# Molecular recognition of GvpU by a helical minibinder

The site on GvpU, a gas vesicle accessory protein from an unclassified Pseudomonas, posed a problem of mixed chemistry. Aromatic and aliphatic side chains from a helix and nearby strands lay among charged and polar groups. A partner had to cover the nonpolar surface while offering those groups something in exchange for any water displaced. All structures and outcomes described here were computed, and none was tested experimentally.

Target sequence: MKDPFLATLVKTVHDHSLSFGITLITQGGVISGHLISTKEYFEDFSNSIANAWPGGPSEDVRSGFAAWSEFRKADDAGHDEFIHLKNARYVYGNQLVPNGKIGILWRGKLSEVTGFSLGACEVS

Starting sequence of the 94-residue binder: SEDFESEDDLLEYLSGFSPEELEELMEEMLDFLEQMKEEIDENPKISRPARRNYRDLARVFSIMFFYLYKYGGGPFDDLYDEAMELIEFIRDNQ

The two are predicted to dock like this:
């Protein structure tokens, strides 16, 4: 079961490469971050891998992750749609994990979200 | 090379809704826009991240309302006009 309002937000972000702050209540916990498209998620992931690659990445490495982005985008258009967050942090009471200046990339199933609010928790 | 499937995803999803369901979605979106307007009016010292988030949401909602108005198949002129006024207010109060 999925919330049609949230689903429309996710698809709008996906189709138009937009972003905004959101907090999700899921079975795995409360996660706060910025909703992004599947494309942006895998581009950010690919860049993090490429930047850690000794001597710089080959074109084959970059092309492989770019192809993954296109494949995952098409698969997400099916029945098992995903939500992607950047700068994401788990919320435990008054704590954010991680609590530094840089959050994480996060991905989860839309169907596992039981609630949301439009806004991200601020790091103090 | 193109993001055809992304553009099809939103239109395809919305095409599965009845006009009554689309109207309900638009009214829920309007309620959020009104809540954002009220928060802006009541809290003149909104944090910078919150102001940025309202701007980003207003942009997202403007696109959603445009799709619903253009492709929704109902008489949504009044709802669309009301939404655009709220969105303009939120955008202008950054």
């Amino acid at each position: 079961m999925k919330d049609p309002f949230l689903a429309t937000l996710v698809k709008t972000v996906h189709d138009h490469s937009l972003s905004f702050g959101i907090t999700l209540i899921t079975q795995g916990g409360v996660i706060s971050g910025h909703l992004i498209s599947t494309k942006e998620y895998f581009e950010d992931f690919s860049n993090s891998i490429a930047n850690a690659w000794p001597g710089g990445p080959s074109e084959d490495v970059r092309s492989g992750f770019a192809a993954w982005s296109e494949f995952r985008k098409a698969d997400d258009a099916g029945h098992d749609e995903f939500i992607h967050l950047k700068n994401a942090r788990y919320v435990y009471g008054n704590q954010l994990v991680p609590n530094g200046k840089i959050g994480i990339l996060w991905r989860g199933k839309l169907s596992e979200v039981t609630g949301f609010s439009l806004g991200a928790c601020e790091v103090s | 090379s193109e993001d055809f499937e992304s553009e099809d995803d939103l239109l395809e999803y919305l095409s599965g809704f009845s006009p009554e369901e689309l109207e309900e979605l638009m009214e829920e979106m309007l309620d959020f826009l009104e809540q954002m307007k009220e928060e802006i009016d009541e809290n003149p010292k909104i944090s910078r991240p919150a102001r940025r988030n309202y701007r980003d949401l207003a942009r997202v909602f403007s696109i959603m309302f445009f799709y619903l108005y253009k492709y929704g198949g109902g008489p949504f002129d009044d709802l669309y006009d009301e939404a655009m006024e709220l969105i303009e207010f939120i955008r202008d109060n950054q």

At the start, the binder's first helix lay against target Lys11 and its neighbours, and its second against target Phe5. Its third reached from the target's helix across to Leu18, Phe20 and Leu118. Every edit was made in the binder, on the best design so far, called the current lead.

1. Given aspartate 3 to asparagine, methionine 29 to leucine and leucine 57 to proline, the variant was expected to fall short of the starting design in binding. Asn3 only grazed the target, and Leu29 preserved the contact with target Phe5. Pro57 kept target Phe20 but lost Leu118, and hydrogen bonds to target Gly21 and Glu122 disappeared. Proline, lacking an amide hydrogen, may have distorted the third helix, although its effect was not isolated.

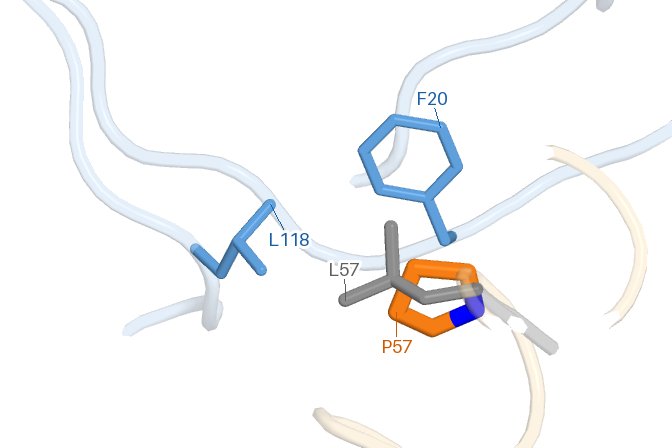
Leucine 57 to proline beside target Phe20 and Leu118, with the old side chain gray, the new one orange and target residues blue. Each close-up shows one of several predicted models, with close polar atoms joined by dashes; only those that persist from model to model count as bonds in the text.

2. Edited by glutamate 5 to arginine, phenylalanine 32 to tyrosine and asparagine 53 to glutamine, the binder was predicted to bind more strongly. Position 5 made no lasting contact in either form. Tyr32 still rested on target Phe5 and Leu118, and the longer amide of Gln53 retained the hydrogen bond to the target's Gly21 backbone. Binder Ser47 lost its bond to target Glu122, so the contacts did not explain the gain. This variant became the current lead.

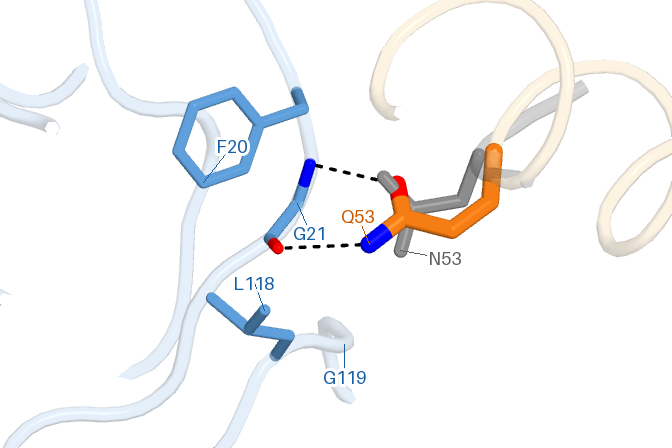
Asparagine 53 to glutamine, with target Phe20, Gly21, Leu118 and Gly119.

3. In terms of predicted binding, aspartate 56 to leucine was a large step backward from the current lead. Asp56 had lain against target Phe20, whereas Leu56 merely brushed Ser19 and Phe20. Binder Phe61 also traded target Leu9 for Leu118. An aromatic neighbour might seem to invite leucine, but this single edit suggested a partly exposed position better suited to a polar group.

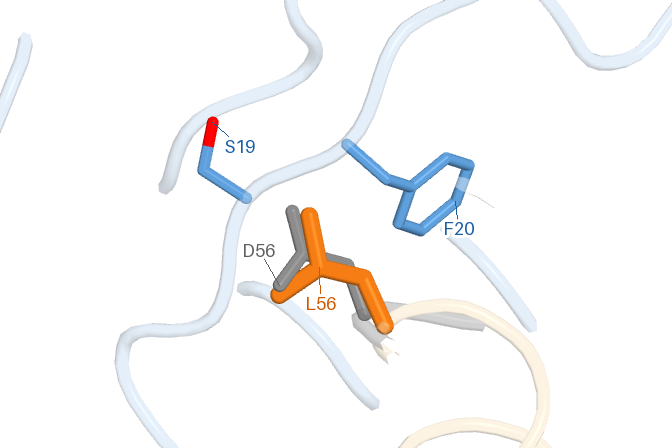
Aspartate 56 to leucine, with target Ser19 and Phe20.

4. Aspartate 9 to glutamate, leucine 10 to isoleucine and tyrosine 13 to isoleucine together weakened modelled binding. Glu9 formed a salt bridge with target Lys11 in place of one with Arg72, but remained near the like charge of Asp15. Ile10 lost target Thr12 and a backbone hydrogen bond to Asp15, while Ile13 no longer reached target Ala7. The reduced packing may have outweighed the new polar contacts.

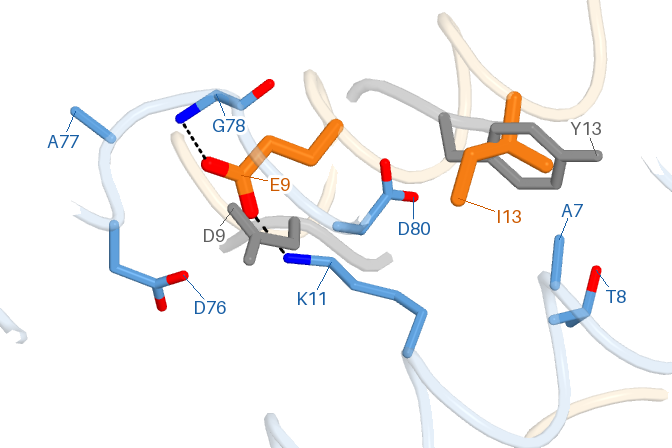
Aspartate 9 to glutamate and tyrosine 13 to isoleucine, with target Ala7, Thr8, Lys11 and nearby Asp76 to Gly78.

5. Had leucine 25 to methionine, tyrosine 32 to phenylalanine and phenylalanine 61 to leucine been adopted, predicted binding would have been severely compromised. No reliable complex emerged. All the original residues had touched target Phe5, so reshaping them together may have spoiled the fit around that ring, even though the replacements were hydrophobic.

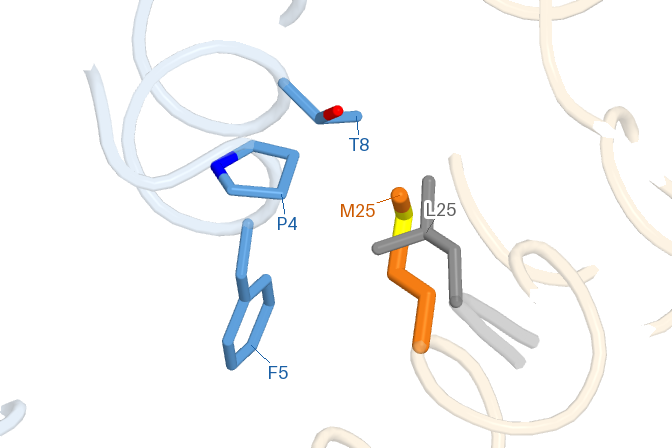
Leucine 25 to methionine, with target Pro4, Phe5 and Thr8.

6. Aspartate 8 to serine with leucine 14 to isoleucine gave what was likely a far poorer binder than the current lead, with no dependable placement on the target. Asp8 had only skimmed target Asp15, and Leu14 target Thr8. Such slight contacts could not explain the loss, which may have arisen in the binder's own fold.

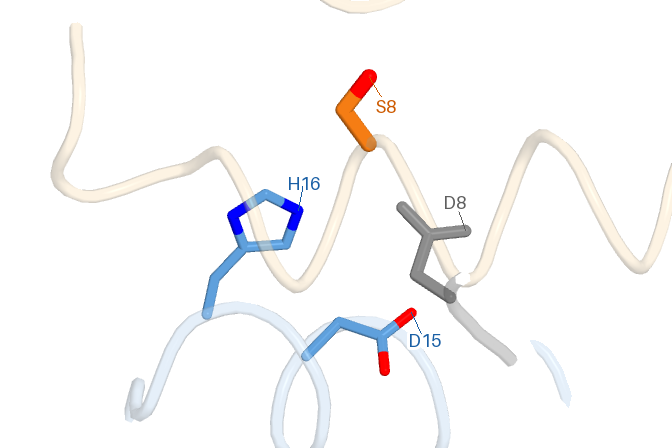
Aspartate 8 to serine laid onto the earlier design's pose, with target Asp15 and His16.

7. Given leucine 57 to valine and isoleucine 63 to arginine, the variant was expected to fall far short of the current lead, and its position became uncertain. Leu57 had spanned target Phe20 and Leu118, and Ile63 had covered target Thr12 and His16. Shortening the first or placing a charge at the second could each have disrupted close packing.

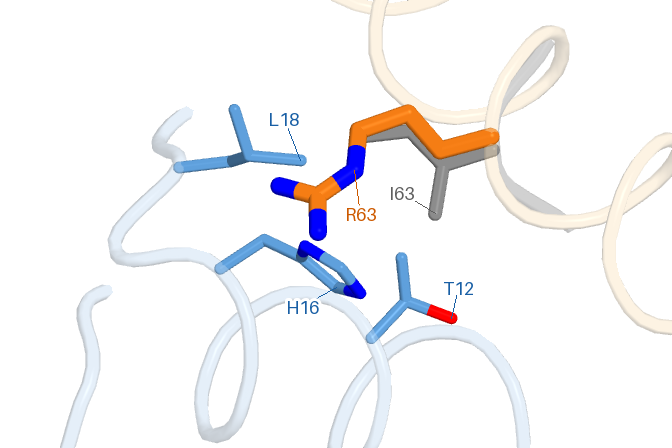
Isoleucine 63 to arginine laid onto the earlier design's pose, with target Thr12, His16 and Leu18.

8. With aspartate 9 to threonine and leucine 25 to valine, the binder was predicted to hold the target more strongly. Asp9 had paired with target Arg72 but sat near the acidic Asp15 and Asp76; neutral Thr9 instead leaned on target Lys11. Val25 kept target Phe5 and exchanged Thr8 for Pro4, which binder Glu21 now also touched. Binder Leu10 lost its hold on target Thr12 and Asp15. Relieved repulsion, a better fit at Pro4, or both may have helped. These edits were carried forward.

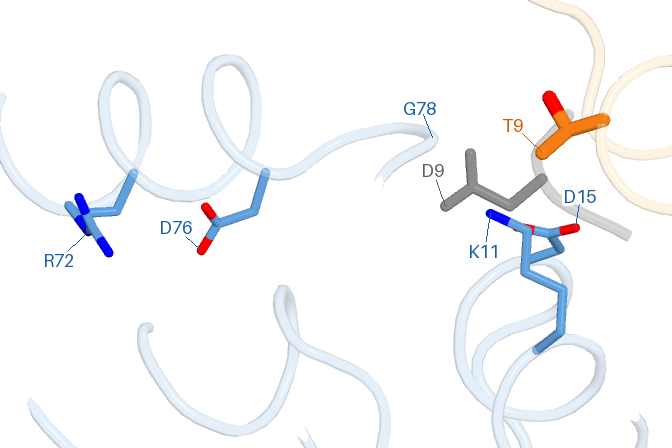
Aspartate 9 to threonine, with target Lys11, Asp15, Arg72, Asp76 and Gly78.

9. For computed binding, glutamate 28 to asparagine, glutamine 53 to lysine and aspartate 56 to asparagine marked a major retreat, leaving no trustworthy complex. Glu28 had contacted target Phe5, Gln53 the target's Gly21 backbone, and Asp56 target Phe20. Lysine cannot accept a hydrogen bond as glutamine can, and every edit made the binder more positive; either change might have mattered.

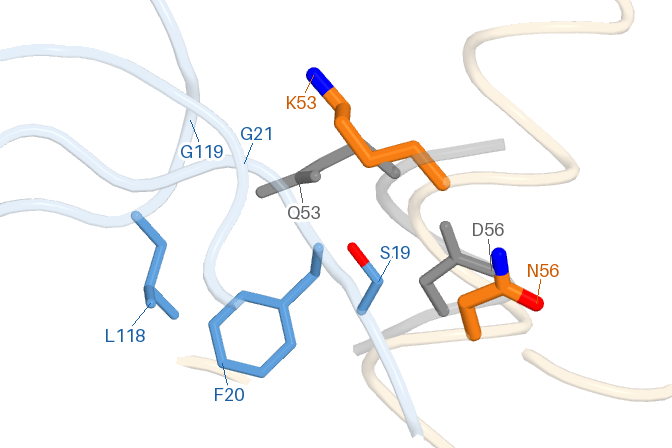
Glutamine 53 to lysine and aspartate 56 to asparagine, with target Ser19, Phe20, Gly21, Leu118 and Gly119.

10. Leucine 11 to arginine, tyrosine 13 to valine and phenylalanine 17 to tyrosine reduced predicted binding. Position 11 stayed clear of the target. Val13 retained target Lys11 but gave up Ala7 and the tyrosine's hydrogen bond to Lys2, and Tyr17 kept target Pro4 while losing Lys2. As in trial 4, a smaller residue at position 13 accompanied a loss, suggesting that tyrosine's reach was useful.

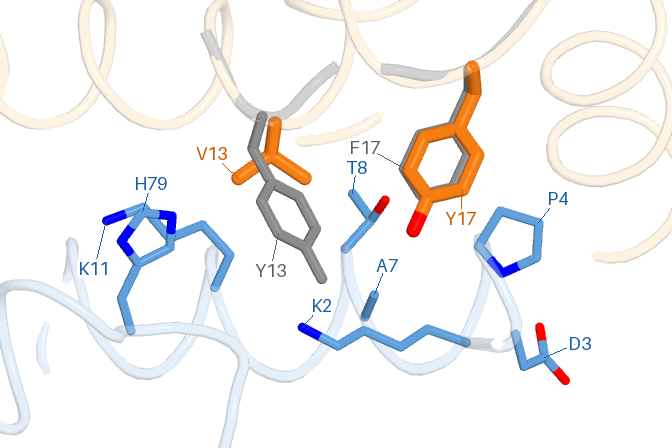
Tyrosine 13 to valine and phenylalanine 17 to tyrosine, with target residues including Lys2, Pro4, Ala7 and Lys11.

11. If glycine 16 to glutamine were made, modelled binding would probably improve. Gly16 had no persistent contact, whereas Gln16 formed a hydrogen bond with target Lys2. The gain belonged to this edit alone, and may have reflected both the new bond and glutamine's greater preference for a helix. The variant became the current lead.

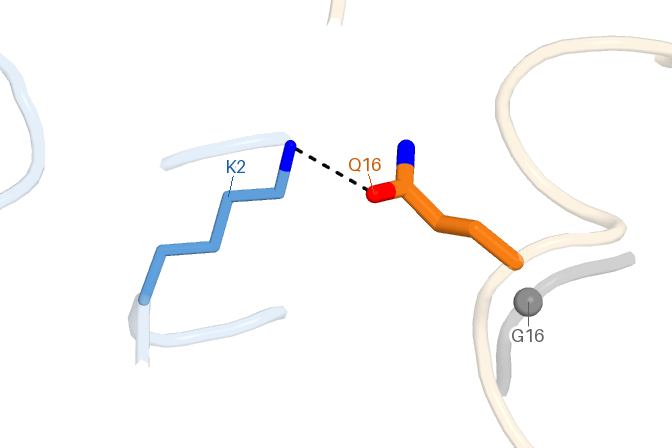
Glycine 16 to glutamine, with target Lys2.

12. Aspartate 3 to serine, arginine 5 to leucine and glutamate 21 to leucine yielded a binder likely on par with the current lead. Positions 3 and 5 remained outside the interface. Glu21 had rested on target Pro4, while Leu21 only grazed Met1 and Pro4. Added hydrophobicity apparently bought nothing at this rim, and the edits were not kept.

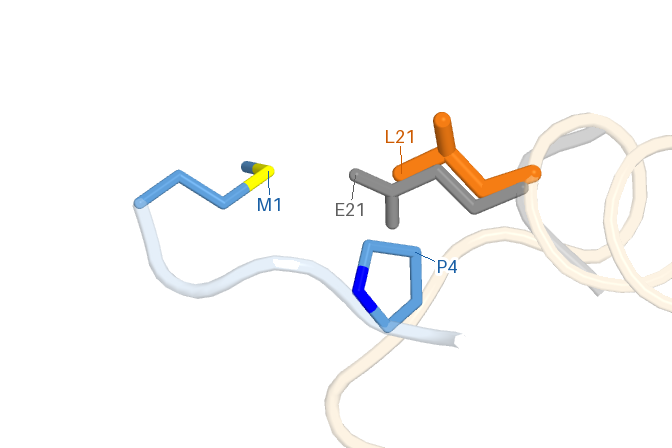
Glutamate 21 to leucine, with target Met1 and Pro4.

13. Given proline 49 to glutamate, aspartate 56 to glutamate and arginine 59 to glutamate, the variant was expected roughly to equal the current lead. Glu56 kept target Phe20 and added a hydrogen bond to His34. Glu49 pressed against target Glu122 despite their like charges, and Glu59 largely withdrew from target Leu18. Binder Gln53 moved its backbone partner from target Gly21 to Ala120. Gains and losses seemed to cancel, and the current lead stood.

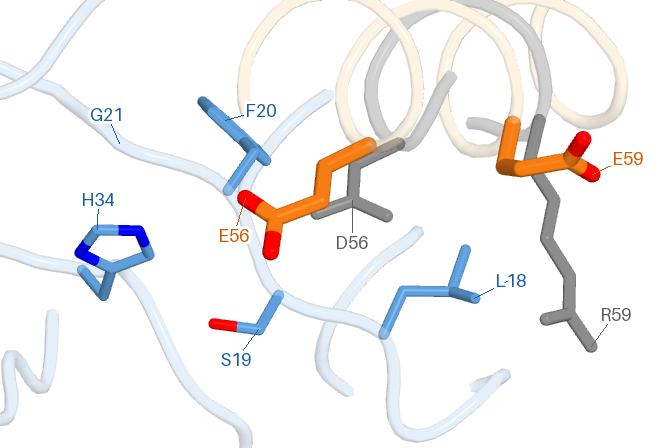
Aspartate 56 to glutamate and arginine 59 to glutamate, with target Leu18, Ser19, Phe20, Gly21 and His34.

14. Edited by proline 49 to valine and aspartate 56 to glutamate, the binder was predicted to bind far less strongly, with no credible docked position. Pro49 had scarcely met target Glu122, and Asp56 had lain on target Phe20. Because Glu56 was tolerated in trial 13, Val49 may have been responsible, or Glu56 may have needed its earlier companions.

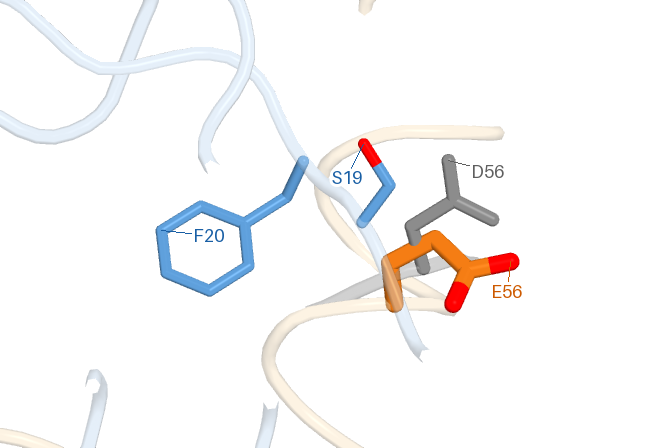
Aspartate 56 to glutamate laid onto the earlier design's pose, with target Ser19 and Phe20.

15. In predicted binding, phenylalanine 17 to isoleucine with tyrosine 32 to phenylalanine was a large setback. Ile17 lost target Lys2 and Pro4, while Phe32 kept target Leu118 but left Phe5. The binder shifted, gaining contacts around target Asp15 and losing the bond from its Gln16 to target Lys2. Since Phe32 had reached target Phe5 in the starting design, loss of the ring at position 17 was a plausible, though unproven, cause.

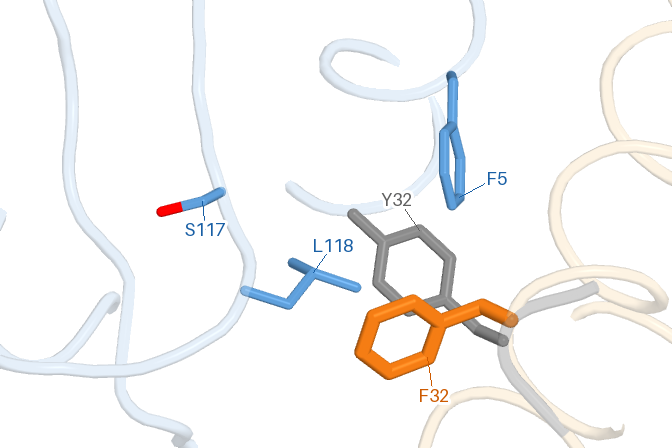
Tyrosine 32 to phenylalanine, with target Phe5, Ser117 and Leu118.

16. Glutamine 16 to aspartate, valine 60 to asparagine and isoleucine 63 to threonine greatly weakened computed binding, and no convincing complex remained. Gln16 had bonded to target Lys2, Val60 had covered target Leu18 and Phe20, and Ile63 target Thr12 and His16. Polar replacements in this hydrophobic face probably carried a cost for shedding water, though the edits were not separated.

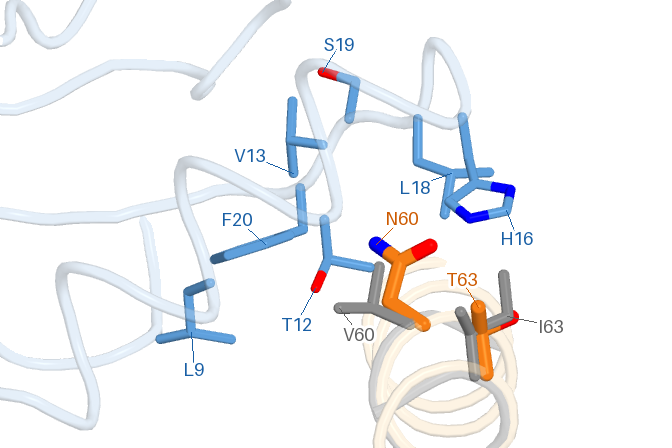
Valine 60 to asparagine and isoleucine 63 to threonine laid onto the earlier design's pose, with target residues including Thr12, His16, Leu18 and Phe20.

The best design overall came from trial 11. It carried Arg5, Thr9, Gln16, Val25, Tyr32 and Gln53, had a confidently modelled interface, and was predicted to bind far better than the starting design.

Final sequence: SEDFRSEDTLLEYLSQFSPEELEEVMEEMLDYLEQMKEEIDENPKISRPARRQYRDLARVFSIMFFYLYKYGGGPFDDLYDEAMELIEFIRDNQ

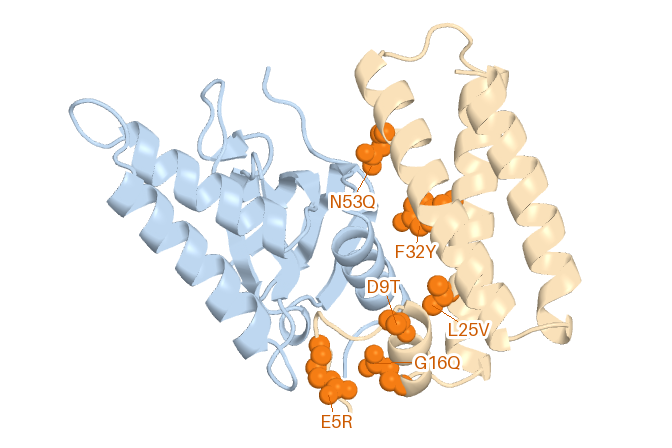
The final complex, with the target pale blue, the binder pale orange and side chains that differ from the start as orange spheres.

The predictions favored a hydrophobic centre. Binder Val25, Met29, Tyr32, Phe61 and Met64 surrounded target Phe5, while aliphatic Leu57, Val60 and Ile63 covered the surface from target Leu118 and Phe20 to His16. At the margins, they favored aromatic residues at binder positions 13 and 17 near target Lys2, Pro4 and Ala7, and a neutral residue at position 9 beside target Asp15. They also favored glutamine at 16 and 53, bonding to target Lys2 and Gly21, and an acid at 56.

The changes to avoid were leucine at 56, smaller side chains at 13, 17 or 57, and polar or charged groups at 60 and 63. Only the preferences at 16 and 56 were tested singly; the rest were inferred from grouped edits and modelled contacts.